# Editing a nanobody against a fish fibronectin type-III domain

The surface this nanobody covers is a patch of beta sheet with a loop on either side, on a fibronectin type-III domain-containing protein from Clupeocephala, a group of bony fishes. All structures and outcomes here are computational predictions, so each effect on binding is a plausible estimate rather than a measured result.

Target sequence: MPGVPGQPGKFKVSKVADTHIELTWEPAYTKEGIVNYELLYKPVKFGSLEKLTFGPRSSYTVEGLKANTEYSFSLAAISNKGIGAFTNELVQRTLQASMSQFDCVHLLYLQ

Starting nanobody: QVQLQESGGGLVQAGGSLRLSCAASERSFSRAYFGWFRQAPGREREFLAQISLTGGRTYYAESVKDRTTISRDNAKNTVYLEMNNLNADDTGIYFCAALIAGDASSPKGEEYWGQGTQVTVSS

This is the structural model for those sequences.
């Protein structure tokens, strides 16, 4: 029977850094086999929606993120019959950027 | 290409409520994040609320979160904004906005805006 994939399972954050976040999941159920994934992400603040498409895998590291920023992620699997249901939005804040060399020196002298 | 149409504005008495609707083209609704904004004369456009593409997450501006609800009805391709306990500071043009993932070759989503609906709060 042709059909679109189900929602990927256990969609979660596995690693957090200042400018990247690693996501992991379990394959969605499908009789047709998964040919791609579509990952949507944006800052929680309205705007800046991004889309990534990649082949079958169970993890992905999203790079180029802004430090100290809360992001929303949603993932769907794609079969030869179409795109399946997206996961519920997964939210994660990136870490603060490292202190600049100037900020470190400034703080040290102010003590 | 994407059409957003706000409705439900008009004159409302202070202490009253508003319920705005945003009808979206059917093709874009299921893959869109929606937001509501407003703009008073001489002021910058202000974020009010947003709702995720599944409806599972909602976000509100702190100034209005205790009296505001955003919702979506996928069967009607419509997003709603409810706001209670209105006052004169709520007067302005209310805009619906959408973020929609592009087609296969585009990594960037696109932003769409409605024309806005006027809400006027009388004392």
């Amino acid at each position: 029977m042709p059909g679109v994939p189900g929602q990927p399972g256990k969609f979660k954050v596995s690693k957090v850094a200042d400018t990247h976040i690693e996501l992991t999941w379990e394959p969605a159920y499908t009789k047709e086999g998964i040919v791609n994934y579509e990952l949507l992400y944006k800052p929680v603040k309205f705007g800046s929606l991004e889309k990534l498409t990649f082949g079958p895998r169970s993890s992905y590291t999203v790079e180029g993120l802004k430090a100290n920023t809360e992001y929303s992620f949603s993932l769907a699997a794609i079969s030869n019959k179409g795109i399946g249901a997206f996961t519920n939005e997964l939210v994660q804040r990136t870490l603060q950027a490292s202190m600049s060399q100037f900020d470190c020196v400034h703080l040290l002298y102010l003590q | 290409q994407v059409q957003l149409q706000e409705s439900g504005g008009g004159l409302v008495q202070a202490g009253g409520s508003l319920r705005l609707s945003c009808a979206a083209s059917e093709r874009s609704f299921s893959r869109a994040y929606f937001g509501w904004f407003r703009q008073a004369p001489g002021r910058e456009r202000e974020f009010l609320a947003q709702i995720s593409l599944t409806g599972g997450r909602t976000y509100y501006a702190e100034s209005v979160k205790d009296r505001t609800t955003i919702s979506r009805d996928n069967a009607k391709n419509t997003v709603y904004l409810e706001m209670n306990n209105l006052n004169a500071d709520d007067t302005g043009i209310y805009f619906c906005a959408a973020l929609i993932a592009g087609d296969a070759s585009s990594p960037k989503g696109e932003e769409y805006w409605g024309q806005g609906t006027q809400v006027t709060v009388s004392s």

Numbering is sequential along each chain, without antibody-specific conventions. The nanobody's CDR1 lies near target E38, K42 and L49. CDR2 reaches target K42, V44 and the F86 to V91 stretch, while CDR3 follows the V44 to L49 loop into the strand carrying K51. Framework F37 and F47 rest against target F46.

Each variant is built on the best design so far, the incumbent, and compared with it. All replacements are in the nanobody.

## R31V and A104Q

Can CDR1 spare a charge? R31 forms a salt bridge with target E38 but also sits near the like-charged K51, which CDR3's A104 grazes.

Result: The variant ranks lower. V31 finds no lasting partner and Q104 only brushes K51. Nanobody Y33 gains contacts with target S72 and E89, while L53 leaves target F86. The lost salt bridge is a plausible cost.

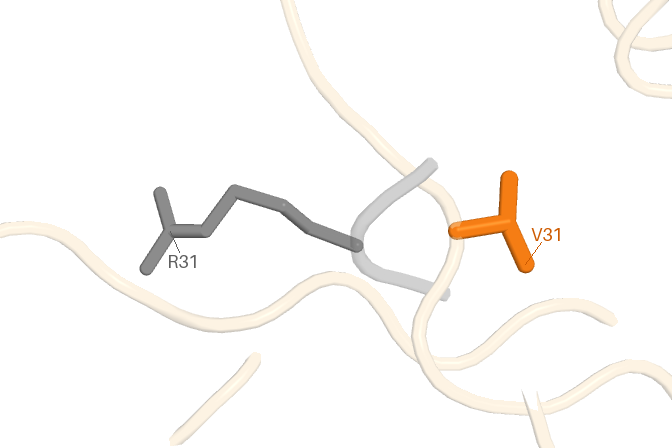
R31V, with the old binder laid onto the new pose, old side chain gray and new orange; target residues, blue in these close-ups, are too distant to appear. Only one of the repeated predictions is pictured each time, with dashes for its possible hydrogen bonds; the text goes by what most predictions agree on, which may be fewer bonds.

## F34D

What does an acid do at CDR1's F34, which makes only marginal contact with target F46?

Result: The predicted effect is strongly negative, and the model cannot place the nanobody reliably. This position usually faces an antibody domain's core, where a buried charge could disturb the fold.

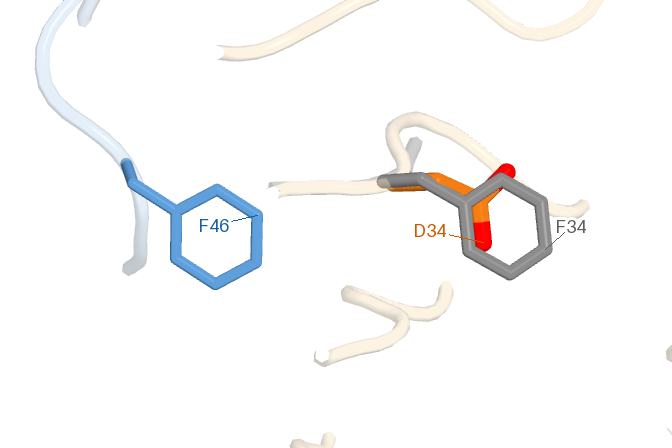
F34D beside target F46, overlaid on the earlier design's pose.

## L99R and S106T

Can arginine stand in for CDR3's L99, which nestles against target K42, F46, G47 and L49? S106, also replaced, skims target K51.

Result: The variant is far inferior by the score, with no dependable pose. Arginine would bring positive charge into a largely nonpolar site beside K42, making it the likelier culprit.

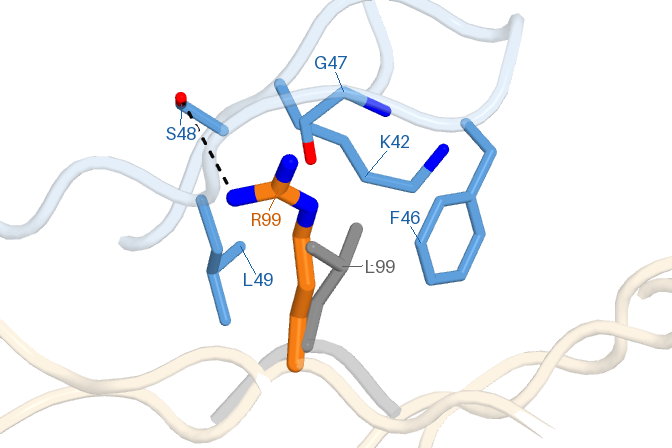
L99R with target K42 and F46 to L49.

## E111F

Does an aromatic ring suit CDR3's position 111, where glutamate lightly touches target F46 and G47?

Result: The variant ranks much lower, and its placement is uncertain. A rigid ring may be too bulky beside this target loop.

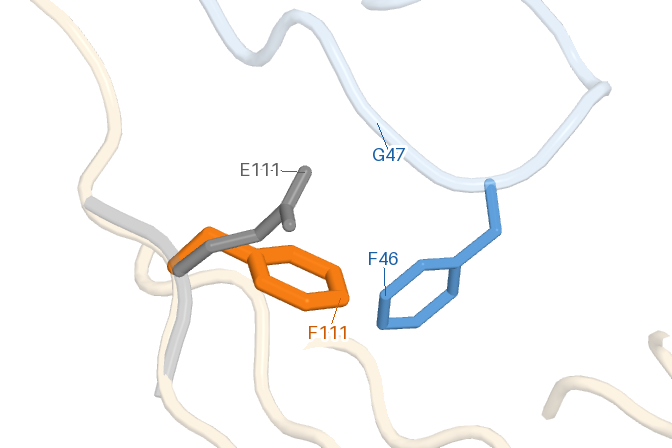
E111F near target F46 and G47, overlaid on the earlier design's pose.

## L99R and K108R

How does L99R fare with a different partner? L99 lies against the target's F46 loop, and CDR3's K108 forms a salt bridge with target E50.

Result: Again the predicted effect is sharply negative, leaving no trustworthy complex. K108R preserves the charge, so suspicion falls on the recurring L99R, though it is never tested alone.

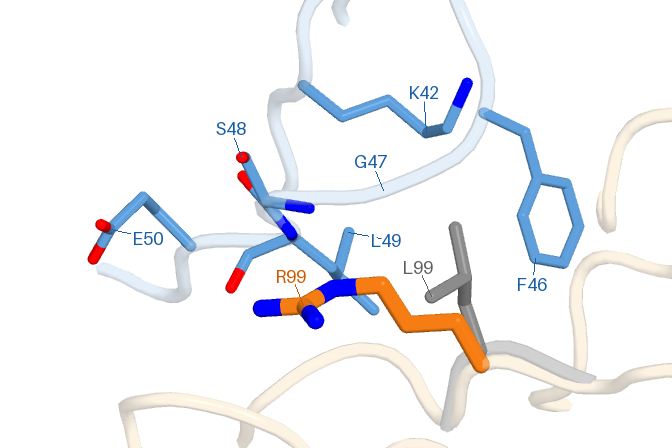
L99R with target K42 and F46 to E50, overlaid on the earlier design's pose.

## L53Y and G56V

Has CDR2 room for larger side chains? L53 leans on target F86, and G56 has no consistent partner.

Result: The modelled interface deteriorates badly, and no arrangement is convincing. Tyrosine may crowd F86, or branched valine may strain the loop.

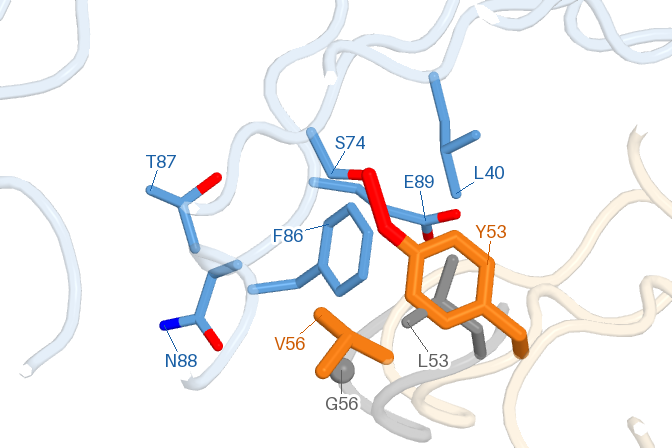
L53Y and G56V with target L40, S74 and F86 to E89.

## R57K and A98G

Do two conservative replacements matter? CDR2's R57 hydrogen-bonds to the backbone of target E89 and lies against E89 and V91. CDR3's A98 just reaches target F46.

Result: The pair ranks far lower, without a reliable docking. Lysine lacks arginine's flat, hydrogen-bonding tip, and glycine may loosen the base of CDR3. Either could be responsible.

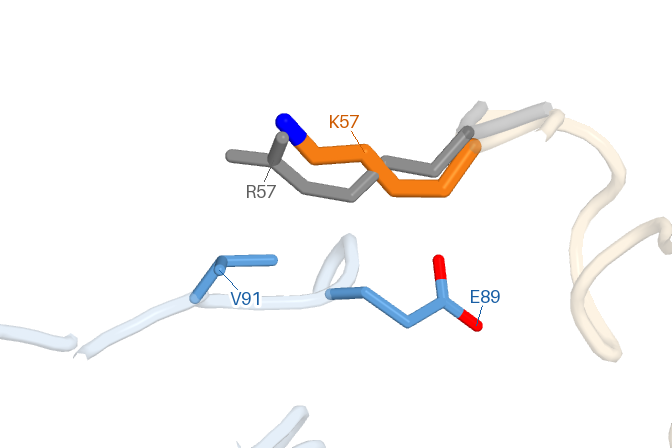
R57K with target E89 and V91.

## P107S

Does CDR3 need a proline at 107, where it makes a backbone-to-backbone hydrogen bond with target K51?

Result: The predicted effect is positive, and P107S joins the incumbent. Serine keeps that bond, while nanobody F47 loses contact with target F46. The contacts do not explain the gain, though serine's freer backbone may pair more comfortably with the strand.

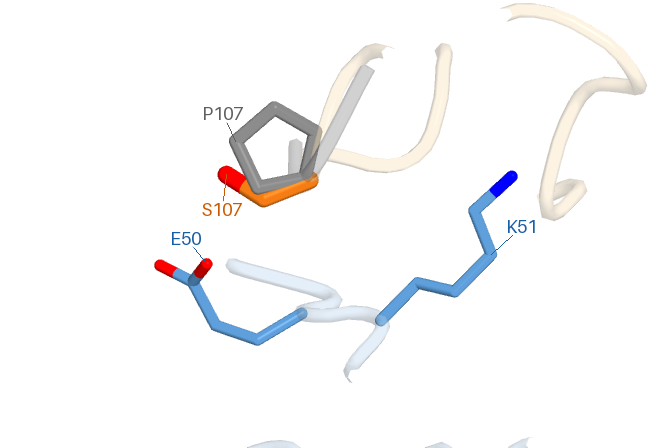
P107S with target E50 and K51.

## G109F

Can CDR3's G109, whose backbone hydrogen-bonds to that of target L49, carry a ring?

Result: By the score this is greatly inferior, and the model settles on no credible pose. With the two backbones so close, phenylalanine probably lacks room.

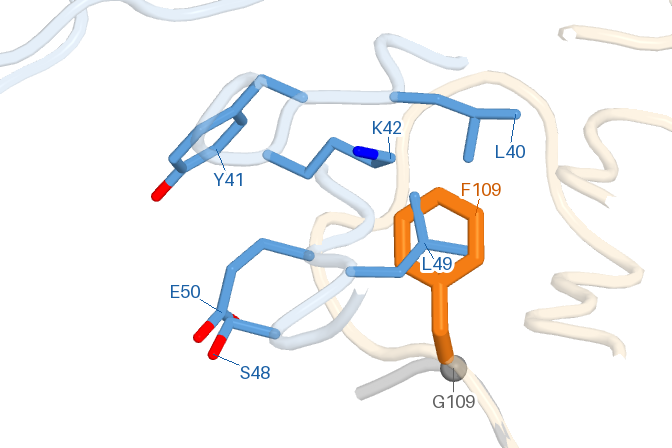
G109F near target L40 to K42 and S48 to E50, overlaid on the earlier design's pose.

## L53I and R57E

What follows from reshaping one CDR2 residue and reversing another's charge? L53 touches target F86, R57 rests on target E89 and V91, and both hydrogen-bond to E89.

Result: The modelled interface deteriorates. I53 loses its contacts and merely grazes target L40, while E57 places a negative charge beside E89. Poorer packing and repulsion may both contribute.

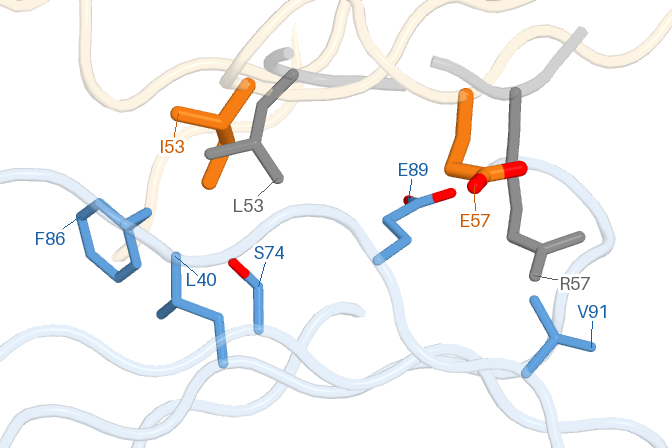
L53I and R57E with target L40, S74, F86, E89 and V91.

## G56S and S106N

What do polar replacements do at the margins? CDR2's G56 now brushes target E89, and CDR3's S106 is in slight contact with target K51.

Result: This variant ranks higher, and both replacements are carried forward. S56 lies against target N88 and hydrogen-bonds to E89's backbone and side chain, while nanobody T54 gains a bond to N88. N106 meets target L52 and bonds to the backbone of T53. Compact polar groups seem to suit both edges, but their shares cannot be separated.

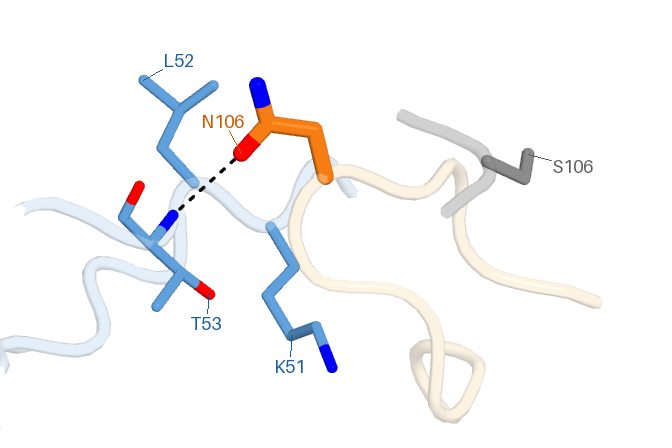
S106N with target K51, L52 and T53, the old binder laid onto the new pose.

## Y33N and L99Y

Can the tyrosine move from CDR1 to CDR3? Y33 and L99 both press on target K42 and L49, and L99 also meets F46 and G47.

Result: The predicted effect is heavily negative, with the binding mode unresolved. Asparagine would cover less surface at 33, and tyrosine may overfill the neighboring site.

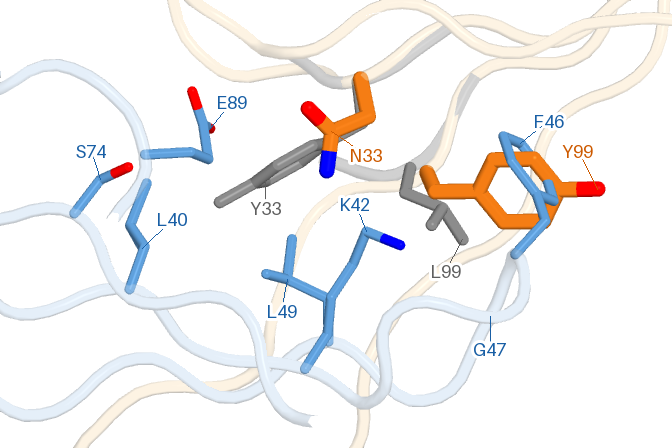
L99Y and Y33N with target L40, K42, F46, G47, L49, S74 and E89, overlaid on the earlier design's pose.

## S52H and G109V

Can two small residues grow? CDR2's S52 touches and hydrogen-bonds to target E89, and G109 pairs with the backbone of target L49.

Result: The ranking is essentially unchanged, so the incumbent stays. H52 bonds to target S74 and still touches E89. V109 trades the backbone bond for packing against L49, E50 and K51. Nanobody T54 and R57 lose hydrogen bonds, so gains and losses may cancel.

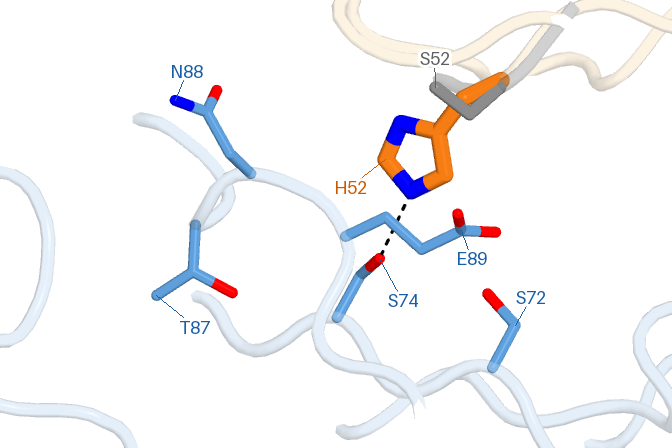
S52H with target S72, S74 and T87 to E89.

## A104E

Does an acid matter at CDR3's A104, whose backbone now hydrogen-bonds to target K51?

Result: The predicted effect is neutral, and alanine is kept. The backbone bond persists and no salt bridge forms, suggesting that the side chain points away.

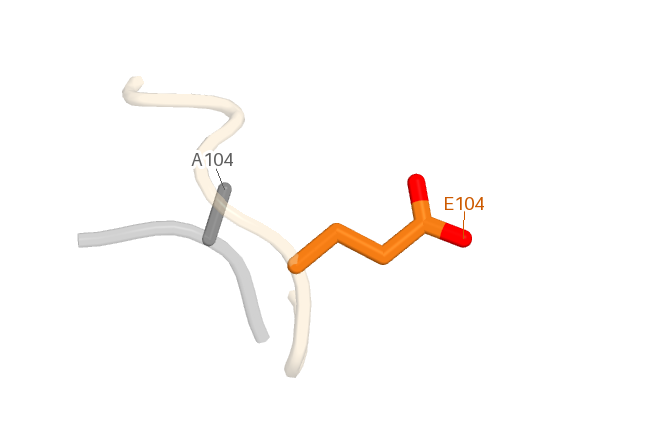
A104E, with no target residue near enough to be drawn.

## R31Y and S107P

What happens with tyrosine at 31 and proline back at 107? R31 pairs with target E38, lies near K51 and now touches F86. S107 bonds to K51's backbone.

Result: The variant ranks far lower. Y31 keeps F86 but loses the salt bridge. P107 hardly reaches K51, and nanobody A104 and S105 lose backbone bonds to target K51 and T53. Proline bonded to K51 in the starting design, so it may fit this altered loop less well, although R31Y could share the blame.

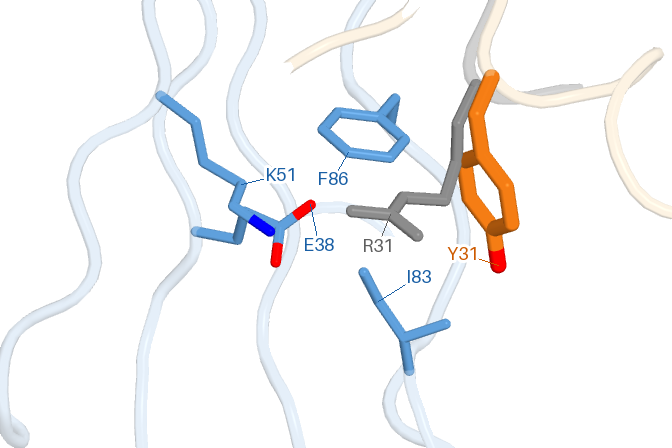
R31Y with target E38, K51, I83 and F86.

## Y59R and A98V

Can CDR2's Y59, which rests on target V44, become charged while A98, at the fringe of target F46, grows?

Result: The modelled interface deteriorates severely, and the pose becomes doubtful. Arginine would remove a ring from a nonpolar contact, and valine may crowd the base of CDR3.

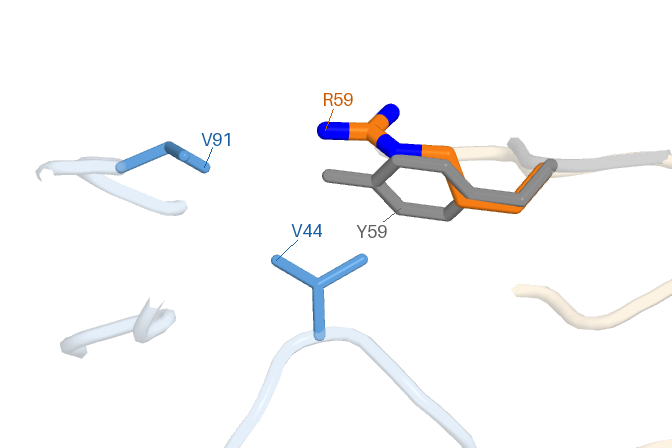
Y59R with target V44 and V91, overlaid on the earlier design's pose.

## G35E and S56W

Is there space for more bulk at 35 and 56? CDR1's G35 is just within reach of target F46, while S56 touches target N88 and hydrogen-bonds to E89.

Result: The score marks this as far inferior, and no placement is reliable. Glutamate may bury a charge near F46, and tryptophan would give up serine's hydroxyl.

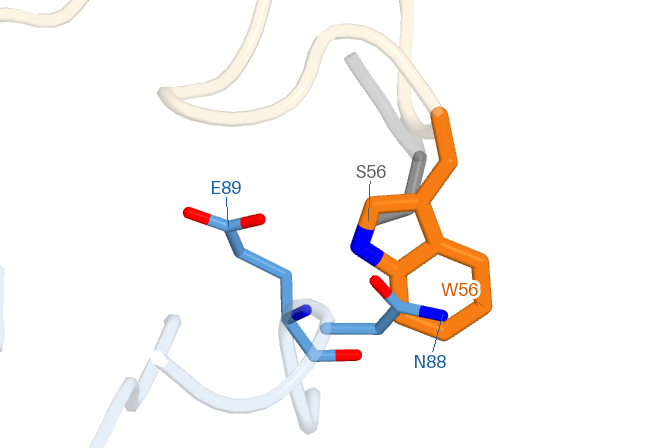
S56W with target N88 and E89, overlaid on the earlier design's pose.

## I100V and E111L

How do aliphatic replacements fare in CDR3? I100 skims target L49, and E111 skims target G47.

Result: The modelled interface improves, and this variant becomes the incumbent. V100 remains peripheral, while L111 settles against target F46. Nanobody L99 gains target S48 and A101 shifts from K51 to L40, although S105 loses its bonds to T53. Leucine may cover F46 without phenylalanine's rigid bulk, but I100V could also contribute.

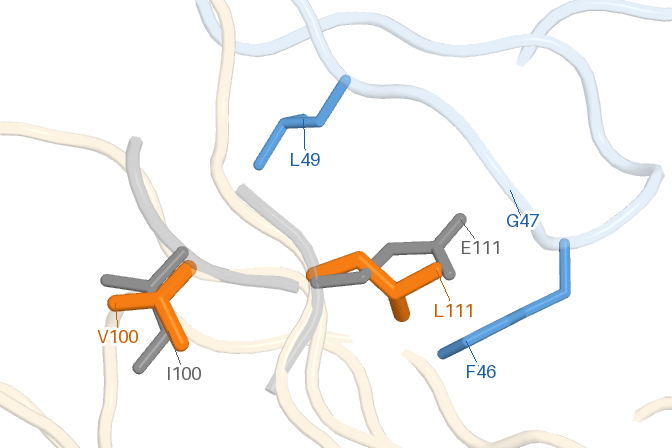
E111L and I100V with target F46, G47 and L49.

## G102D and G109S

Can two CDR3 glycines take polar side chains? Through their backbones, G102 hydrogen-bonds to target K51 and G109 to target L49.

Result: The predicted effect is negative. Both bonds survive, and S109 adds packing and a hydrogen bond with L49, but D102 forms no salt bridge. Nanobody A101 moves from target L40 back to K51. The contacts offer no clear explanation, though losing glycine's flexibility may matter.

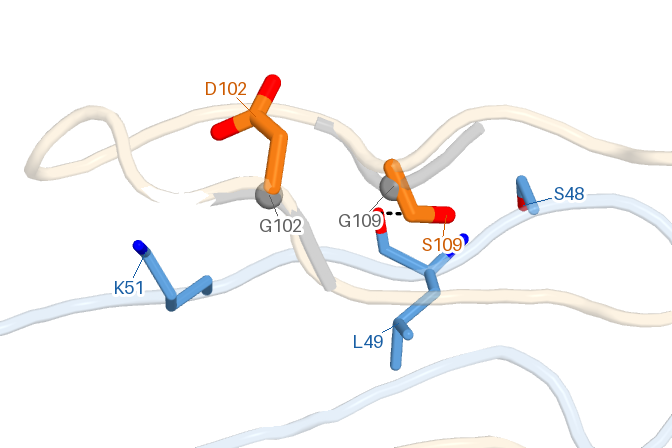
G109S and G102D with target S48, L49 and K51.

## The resulting design

The best design overall carries G56S, I100V, S106N, P107S and E111L. It ranks far higher than the start, and its interface is predicted with confidence.

Final nanobody: QVQLQESGGGLVQAGGSLRLSCAASERSFSRAYFGWFRQAPGREREFLAQISLTGSRTYYAESVKDRTTISRDNAKNTVYLEMNNLNADDTGIYFCAALVAGDASNSKGELYWGQGTQVTVSS

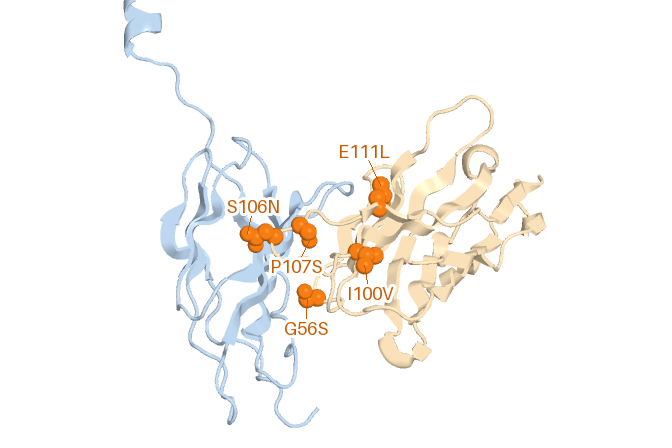
The final complex, target pale blue and binder pale orange, with side chains that differ from the start as orange spheres.

## What this target wants from a binder

The predictions favor a close, largely nonpolar cradle for target F46, formed by nanobody F37, F47, Q50, A97, L99 and L111. Beside it, Y33 covers target K42 and L49, Y59 covers V44, and Q50 supplies hydrogen bonds.

Along the target's L49 to T53 stretch, the models favor backbone hydrogen bonding from CDR3, with serine over proline at 107, asparagine at 106 and glycines at 102 and 109. Near target F86 to V91, they favor leucine at 53, small polar residues at 54 and 56, and arginine at 57. Salt bridges from nanobody R31 to target E38 and from K108 to E50 complete the rim.

The predictions argue against an acid at 34 and phenylalanine at 109 or 111. Less certainly, since these replacements come in pairs, they also discourage arginine or tyrosine at 99, bulk at 56, an acid at 35 or 57, and giving up R31.